# Fitting a minibinder to a charged site on an EndoU nuclease

How does a small protein grip a surface that water already solvates well? This site on a Clostridium EndoU nuclease domain-containing protein mixes basic and acidic side chains with histidines, tyrosines and a methionine. Any polar group that a binder covers gives up water and needs a suitable partner in return.

Target sequence: MDESDEMDNIIFIDGISNTITKGKVKHILNRHTFNRVKNNLQYKIKTMPREDLEMDISERSFFNPSWSEEKVVEAAQQAYDTIIEQGEINGKHTVEVYGEEINVYIDNGKFGTAYGSHHYTLDDFGL

Starting binder, 80 residues: NALRDLRFVQRFYRIVRNGGDEDGEIDPILVERARAILARYGFRNIPRSSEVEDPRARQRMLRALEEVIRRLEREVRRQQ

In silico complex, binder last:
């Protein structure tokens, strides 16, 4: 059974990779995971209006806070692969992965972002 | 609701002006929400999320956001 290459090596014959890029991985982790957002808020709360932070956080949807970052990335990748396999190339789509609704935004076949279904207030971060 | 739209557009405007969030990205869902608001105010040819990396598209987005902010501010004042 063949395994996919990791890192920057792409061996696909058609030259197309479905792997979510490192930059997009960083984005979904920084924006949609509880622990990353908590860490960033430690600094933002000192320099930004609380009302702006409250609105921003309340409008985000998060991955399951019990998931490791590796599991978050795996869930996003599986959701994206499923959506592409179904033939969808644009818009927001929702797929159940690991028992949770995972949302993926796709623009012309390209992964844009992904997020879970958990919601928090600023107070939930202890701030 | 005009107040909710105003608060969102003001926040999104700052994100775009600053070149993105802390990771340098502009989240595509925020772009689509901004596009829906701009379309409601009659703006056309609004950059898509895949296009906002281009500096000229970004400047077009910023100008449109500035105008809609002014319209929303006036609308909110009239409703109060």
């Amino acid at each position: 059974m063949d395994e996919s290459d990791e890192m920057d090596n792409i061996i696909f014959i058609d030259g197309i990779s479905n792997t979510i890029t490192k930059g997009k991985v960083k984005h979904i982790l920084n924006r949609h995971t509880f622990n990353r957002v908590k860490n960033n808020l430690q600094y933002k709360i000192k320099t930004m209006p609380r009302e702006d932070l409250e609105m921003d956080i309340s409008e985000r949807s998060f991955f399951n806070p019990s998931w490791s970052e590796e599991k978050v990335v795996e869930a996003a990748q599986q959701a994206y692969d499923t959506i592409i396999e179904q033939g969808e190339i644009n818009g927001k789509h929702t797929v159940e992965v690991y028992g949770e609704e995972i949302n993926v935004y796709i623009d012309n076949g390209k992964f844009g972002t992904a997020y879970g279904s958990h919601h928090y207030t600023l107070d939930d971060f202890g701030l | 609701n005009a107040l909710r739209d105003l608060r969102f557009v003001q926040r999104f405007y700052r994100i775009v002006r600053n070149g993105g969030d802390e990771d340098g990205e502009i989240d595509p869902i925020l772009v689509e929400r901004a596009r829906a608001i701009l379309a409601r105010y009659g703006f056309r040819n609004i950059p898509r999320s895949s296009e906002v990396e281009d500096p000229r598209a970004r400047q077009r987005m910023l100008r449109a956001l500035e105008e809609v902010i002014r319209r929303l501010e006036r609308e909110v004042r009239r409703q109060q």

Every structure and effect here is predicted, and none rests on a binding measurement.

The binder meets the target through helix 1, the loop that follows it, helix 2 and a later loop. Each trial makes a pair of edits to the template, the best binder so far, and is judged against it.

## Helix 2 and its flanking segments

Trial 1. What happens when helix 2 takes E32L and the later loop takes S49A?

Prediction: The pair is expected to enhance affinity. Binder E32 packs against target Y105 and hydrogen-bonds to it, whereas leucine keeps only the packing. Binder S49 grazes target Y105 and D107, and alanine grazes only the tyrosine. Elsewhere, binder I29 gains contact with target K92, while binder S50 loses its backbone hydrogen bond to target D107. Leucine may cover the ring without the cost of desolvating a charge, though neither edit is tested alone. Both enter the template.

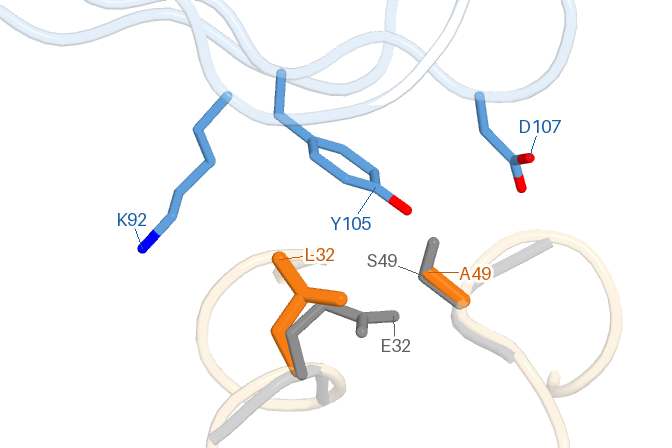
E32L and S49A beside target K92, Y105 and D107, with old side chains gray, new ones orange and target residues blue. Dashes in these pictures mark polar contacts in a single prediction; the description keeps to bonds found in a majority of the models.

Trial 2. How does R7V in helix 1 fare alongside L32M in helix 2?

Prediction: This is a much poorer predicted binder. In the template, R7 lies against target M55 and L32 against target Y105. Valine has less reach than arginine, and methionine is more flexible than leucine, so either contact might suffer. The variant cannot be placed reliably on the target, leaving its new contacts unknown.

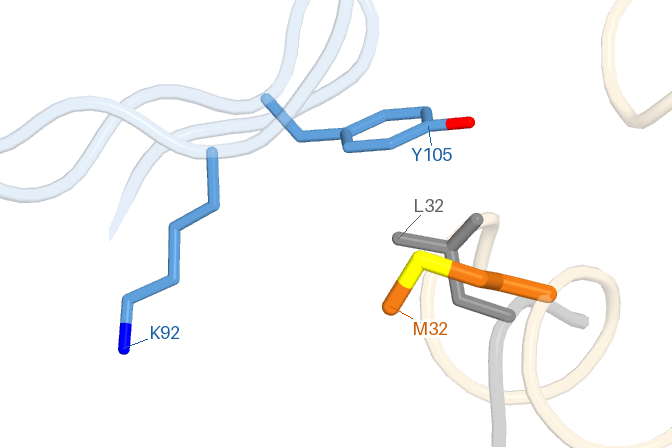
L32M near target K92 and Y105.

Trial 3. What do D21E and E22Q do in the loop between the helices?

Prediction: The calculation strongly disfavors them. Binder D21 only brushes target R31, but binder E22 forms a salt bridge with target K44. Glutamine keeps glutamate's shape and drops its charge, a plausible cause of the loss. No dependable complex emerges, however, and the longer acid at position 21 may contribute.

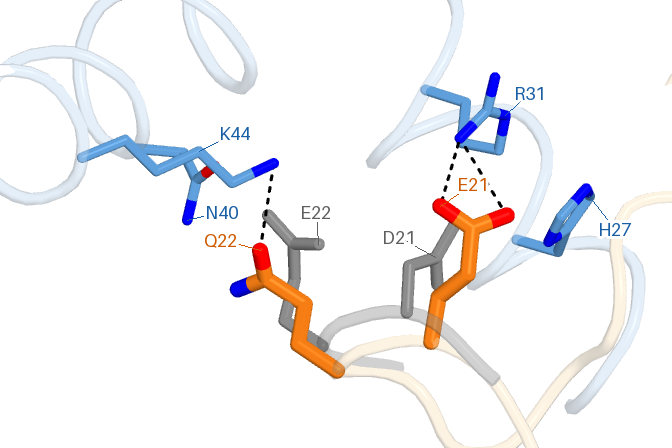
D21E and E22Q with target H27, R31, N40 and K44.

Trial 4. What follows from R7W in helix 1 and P28Q in helix 2?

Prediction: A far weaker binder is expected, with no settled binding geometry. Binder P28 fits against target Y105, G112 and T113, and its ring restrains the backbone where helix 2 begins. Glutamine probably reproduces neither the fit nor the restraint. Tryptophan also puts a rigid ring where binder R7 meets target M55.

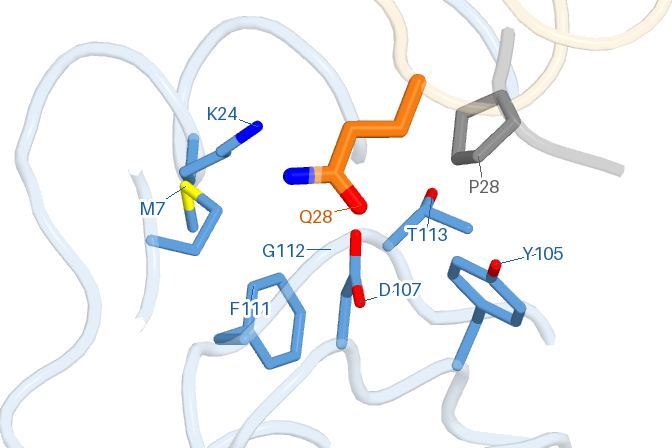
P28Q among target residues including Y105, G112 and T113.

## The connecting loop and the helices on either side

Trial 5. How does the loop respond to two rings, D23Y and E25H?

Prediction: These edits are expected to reduce affinity sharply. Both template acids rest against target H27, with binder D23 hydrogen-bonding to it and binder E25 pairing with target K24. Rings may be awkward to fit around the histidine, and two negative charges disappear together. The modelled complex is too uncertain to separate these possibilities.

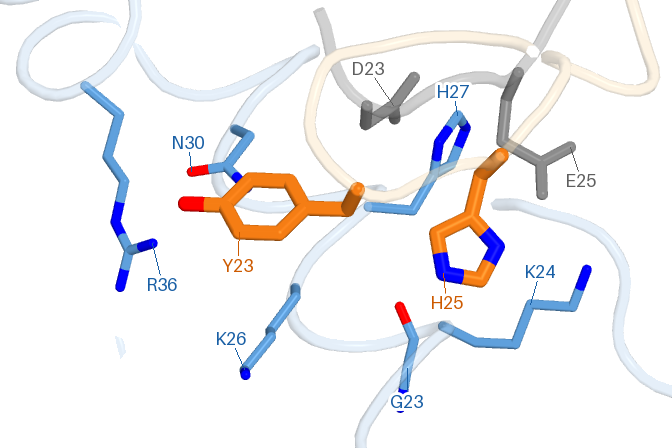
D23Y and E25H near target K24, K26, H27 and N30.

Trial 6. What is the effect of R11Q in helix 1 with E22M in the loop?

Prediction: The variant is heavily disfavored by the calculation. Binder R11 lies along target D56 and forms a salt bridge with target E59, while binder E22 pairs with target K44. Neutral replacements can make neither ion pair, which may be why no convincing placement is found.

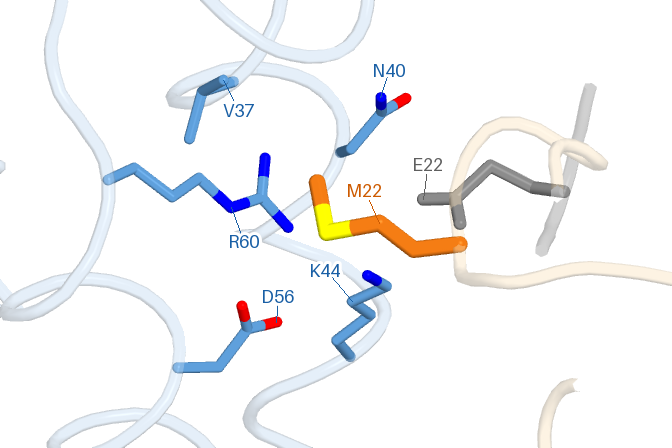
E22M, laid onto the template's pose, near target N40, K44 and R60.

Trial 7. And if E22Q is paired with R4W in helix 1?

Prediction: The result is a far poorer predicted binder, whose position on the target is unresolved. The template's R4 pairs with target E59, and its E22 with target K44. Both charges go. E22Q is now common to two large losses, which casts suspicion on it without isolating it.

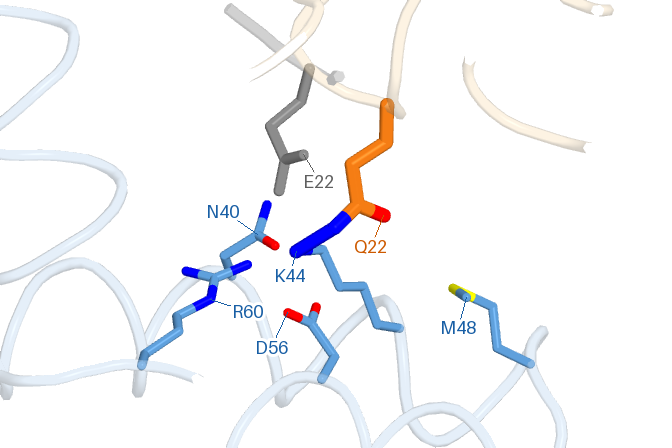
E22Q with target N40, K44, M48, D56 and R60.

Trial 8. Where do D23Q in the loop and L32M in helix 2 lead?

Prediction: Expected affinity falls steeply. Binder D23 makes its hydrogen bond to target H27 from a short side chain, and glutamine may overshoot. Methionine again replaces the leucine that covers target Y105. Without a trustworthy structure for the variant, either edit could be responsible.

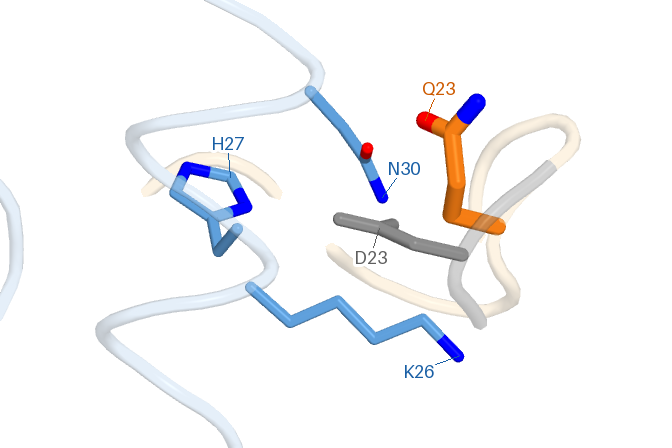
D23Q beside target K26, H27 and N30.

Trial 9. What does helix 2 make of two positive charges, P28K and L32R?

Prediction: The calculation disfavors this pair by a wide margin and gives no reliable arrangement. Binder P28 and L32 both present nonpolar surfaces to target Y105. Long cations are probably costly to bury there, and nearby target K92 could repel them.

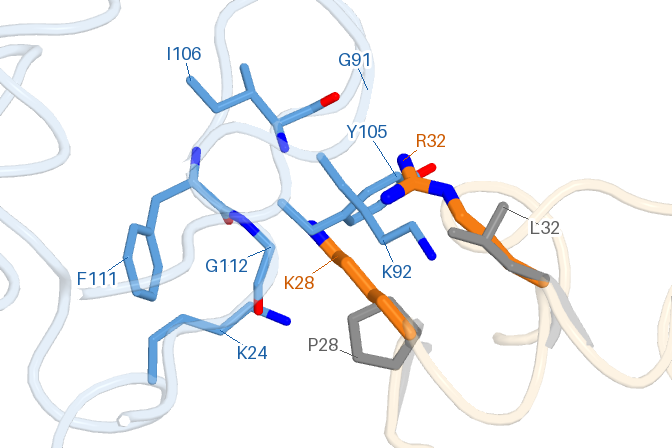
P28K and L32R, overlaid on the template's pose, near target K24, K92, Y105 and G112.

Trial 10. How do E25L and D27S play out in the loop?

Prediction: This design is expected to be a much weaker binder. The template's E25 pairs with target K24. Its D27 nestles against target H27 and R31, hydrogen-bonding to the first and forming a salt bridge with the second. Neither replacement can form an ion pair, and serine may be too short to serve both partners. The new contacts cannot be assigned with confidence.

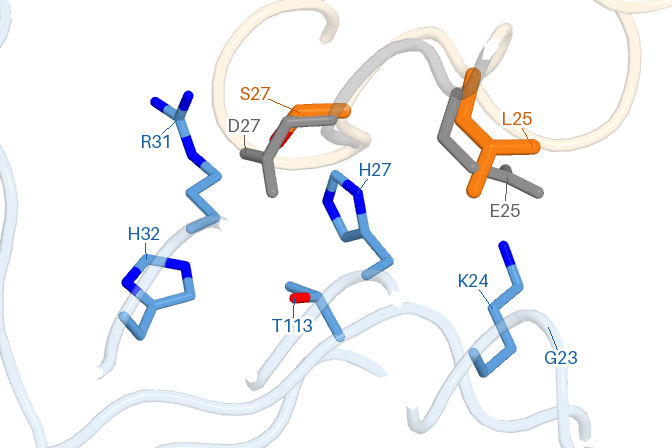
E25L and D27S, placed on the template's pose, near target K24, H27 and R31.

Trial 11. What comes of R4Y in helix 1 and E25M in the loop?

Prediction: The variant is a better predicted binder. Binder position 4 trades a salt bridge with target E59 for packing against target M55. Binder M25 gives up the ion pair with target K24 but lies against both that lysine and target H27. Binder D21 also gains a salt bridge to target K44.

Exposed ion pairs often contribute little because water competes for them, so packing may be worth more here, although the credit cannot be divided. Since position 25 can do without its charge, D27S becomes the likelier culprit in trial 10, provided leucine fits much as methionine does. R4Y and E25M join the template.

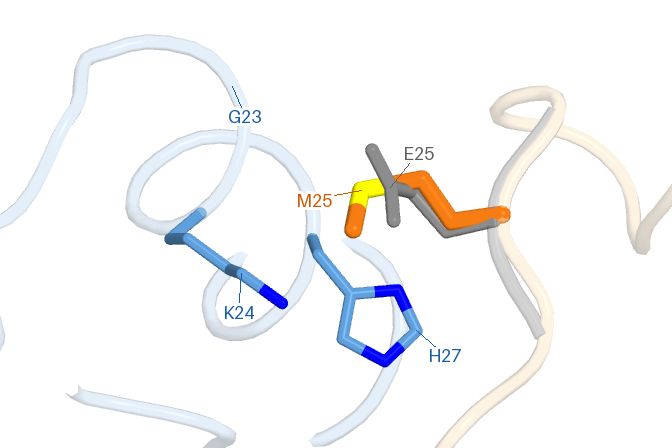
E25M beside target G23, K24 and H27.

Trial 12. What if the loop carries D21G and E22K?

Prediction: A large reduction in affinity is expected. Both template acids now pair with target K44, and binder E22 also touches and hydrogen-bonds to target N40. Glycine removes one charge and loosens the backbone, while lysine reverses the other. Repulsion from target K44 is a reasonable inference, though no well-defined complex is available to show it.

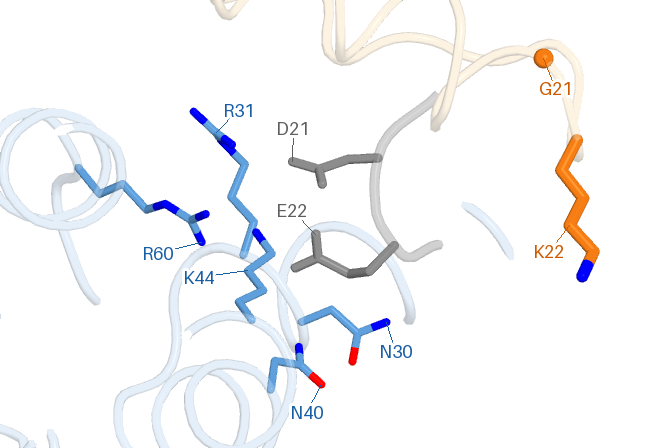
D21G and E22K, superimposed on the template's pose, near target N40, K44 and R60.

Trial 13. What happens when helix 1 and the loop swap side chains through Y4E and E22Y?

Prediction: The swap is strongly disfavored by the calculation, and the binder's placement becomes uncertain. Binder Y4 covers target M55 in the template, and binder E22 engages target N40 and K44. Net charge is unchanged, which suggests that location matters: the acid leaves a lysine partner for a position near target E59.

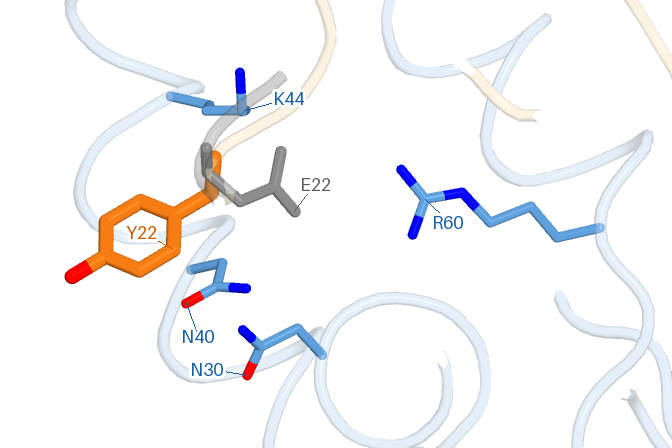
E22Y with target N30, N40, K44 and R60.

Trial 14. How do F8W in helix 1 and D23T in the loop fare together?

Prediction: The calculation favors them. Binder F8 hardly reaches target M55, whereas tryptophan packs against target M55 and E59 and hydrogen-bonds to the glutamate, something a phenyl ring cannot do. Binder T23 preserves aspartate's packing and hydrogen bond with target H27 and adds contact with target N30 and R31. Its compact, polar side chain may fit where the longer tyrosine and glutamine do not.

Other contacts shift too. Binder E22 loses its hydrogen bond to target N40, but settles against target K44 and gains a salt bridge to target R60. Binder R7 leaves target M55, and binder D21 no longer pairs with target K44. The gain belongs to the two edits jointly, and both are carried forward.

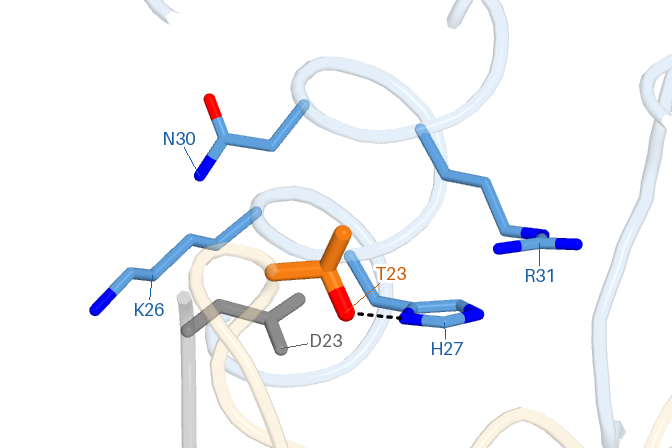
D23T beside target K26, H27, N30 and R31.

## The face of helix 1, with the loop and helix 2

Trial 15. What results from W8Y in helix 1 and D27T in the loop?

Prediction: This is expected to be a far weaker binder, and its contacts cannot be read reliably. Tyrosine may not span target M55 and E59 as binder W8 does. Threonine might retain binder D27's hydrogen bond to target H27, but it cannot replace the salt bridge to target R31.

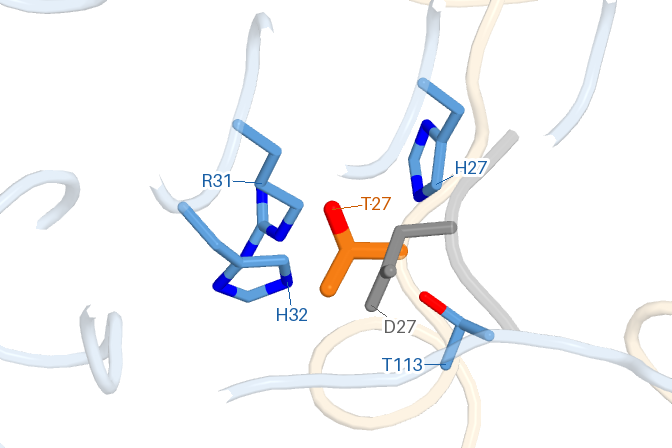
D27T, laid onto the template's pose, with target H27, R31, H32 and T113.

Trial 16. How about Y4M in helix 1 with D27A in the loop?

Prediction: The pair yields a much poorer predicted binder, with no clear docking geometry. Methionine replaces the ring lying on target M55, and alanine removes the carboxylate shared by target H27 and R31. Serine, threonine and alanine at binder position 27 all accompany large losses. That points to a need for the aspartate, although each comes with a second edit.

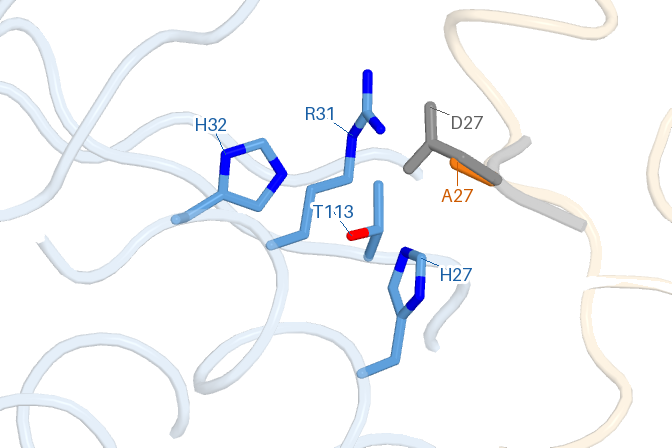
D27A, overlaid on the template's pose, with target H27, R31, H32 and T113.

Trial 17. What does a phenylalanine in each helix do, through Y4F and L32F?

Prediction: The edits are expected to reduce affinity greatly. Binder F4 still packs against target M55, as tyrosine does, but binder F32 loses leucine's contact with target Y105 and finds no lasting substitute. Binder I29 also loses target T113, while binder M25 gains contact with target K24. The contacts suggest that the larger ring fits poorly on helix 2, though a role for the missing hydroxyl at position 4 is not excluded.

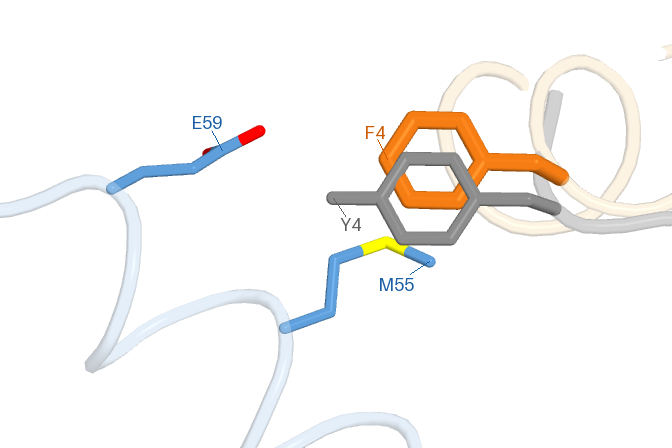
Y4F beside target M55 and E59.

## The whole interface

The best design is the template from trial 14, carrying R4Y, F8W, D23T, E25M, E32L and S49A. It is a far better predicted binder than the starting design, and its interface is modelled with confidence.

Final sequence: NALYDLRWVQRFYRIVRNGGDETGMIDPILVLRARAILARYGFRNIPRASEVEDPRARQRMLRALEEVIRRLEREVRRQQ

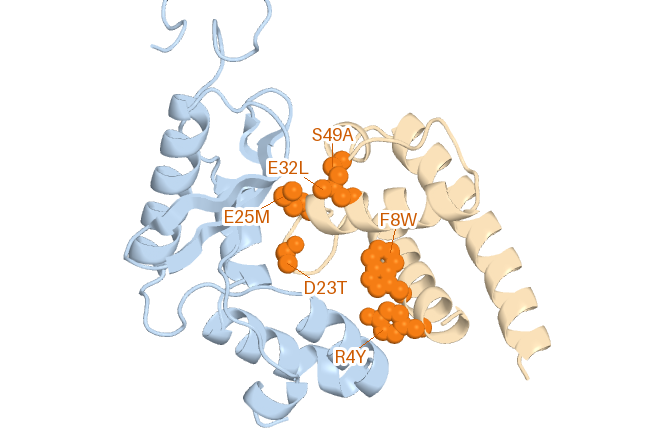
The final complex, with the target pale blue, the binder pale orange and side chains that differ from the start as orange spheres.

What, then, does this target want? Because the edits come in pairs, preferences at single positions are inferences. On helix 1, the predictions favor aromatic Y4 and W8 against target M55, with the tryptophan also donating a hydrogen bond to target E59. Binder arginines complement the acids nearby: R7 pairs with target D52, R11 with target D56 and E59, and R33 of helix 2 with target E59.

In the connecting loop, they favor two acids, E22 for target K44 and R60, and D27 for target H27 and R31. Between these, a small hydrogen-bonding T23 and a nonpolar M25 sit against target H27.

On helix 2, they favor aliphatic P28, I29 and L32 around target Y105. In the later loop, binder R48 and S50 supply a salt bridge and a hydrogen bond to target D107, though no trial alters either residue.

The predictions argue against removing the charge at binder position 22 or 27, replacing P28 with a long polar residue, lengthening the side chain at 23, or putting methionine, arginine or phenylalanine at 32. Overall, they favor keeping the loop acids that engage several partners and surrounding them with closely fitted packing.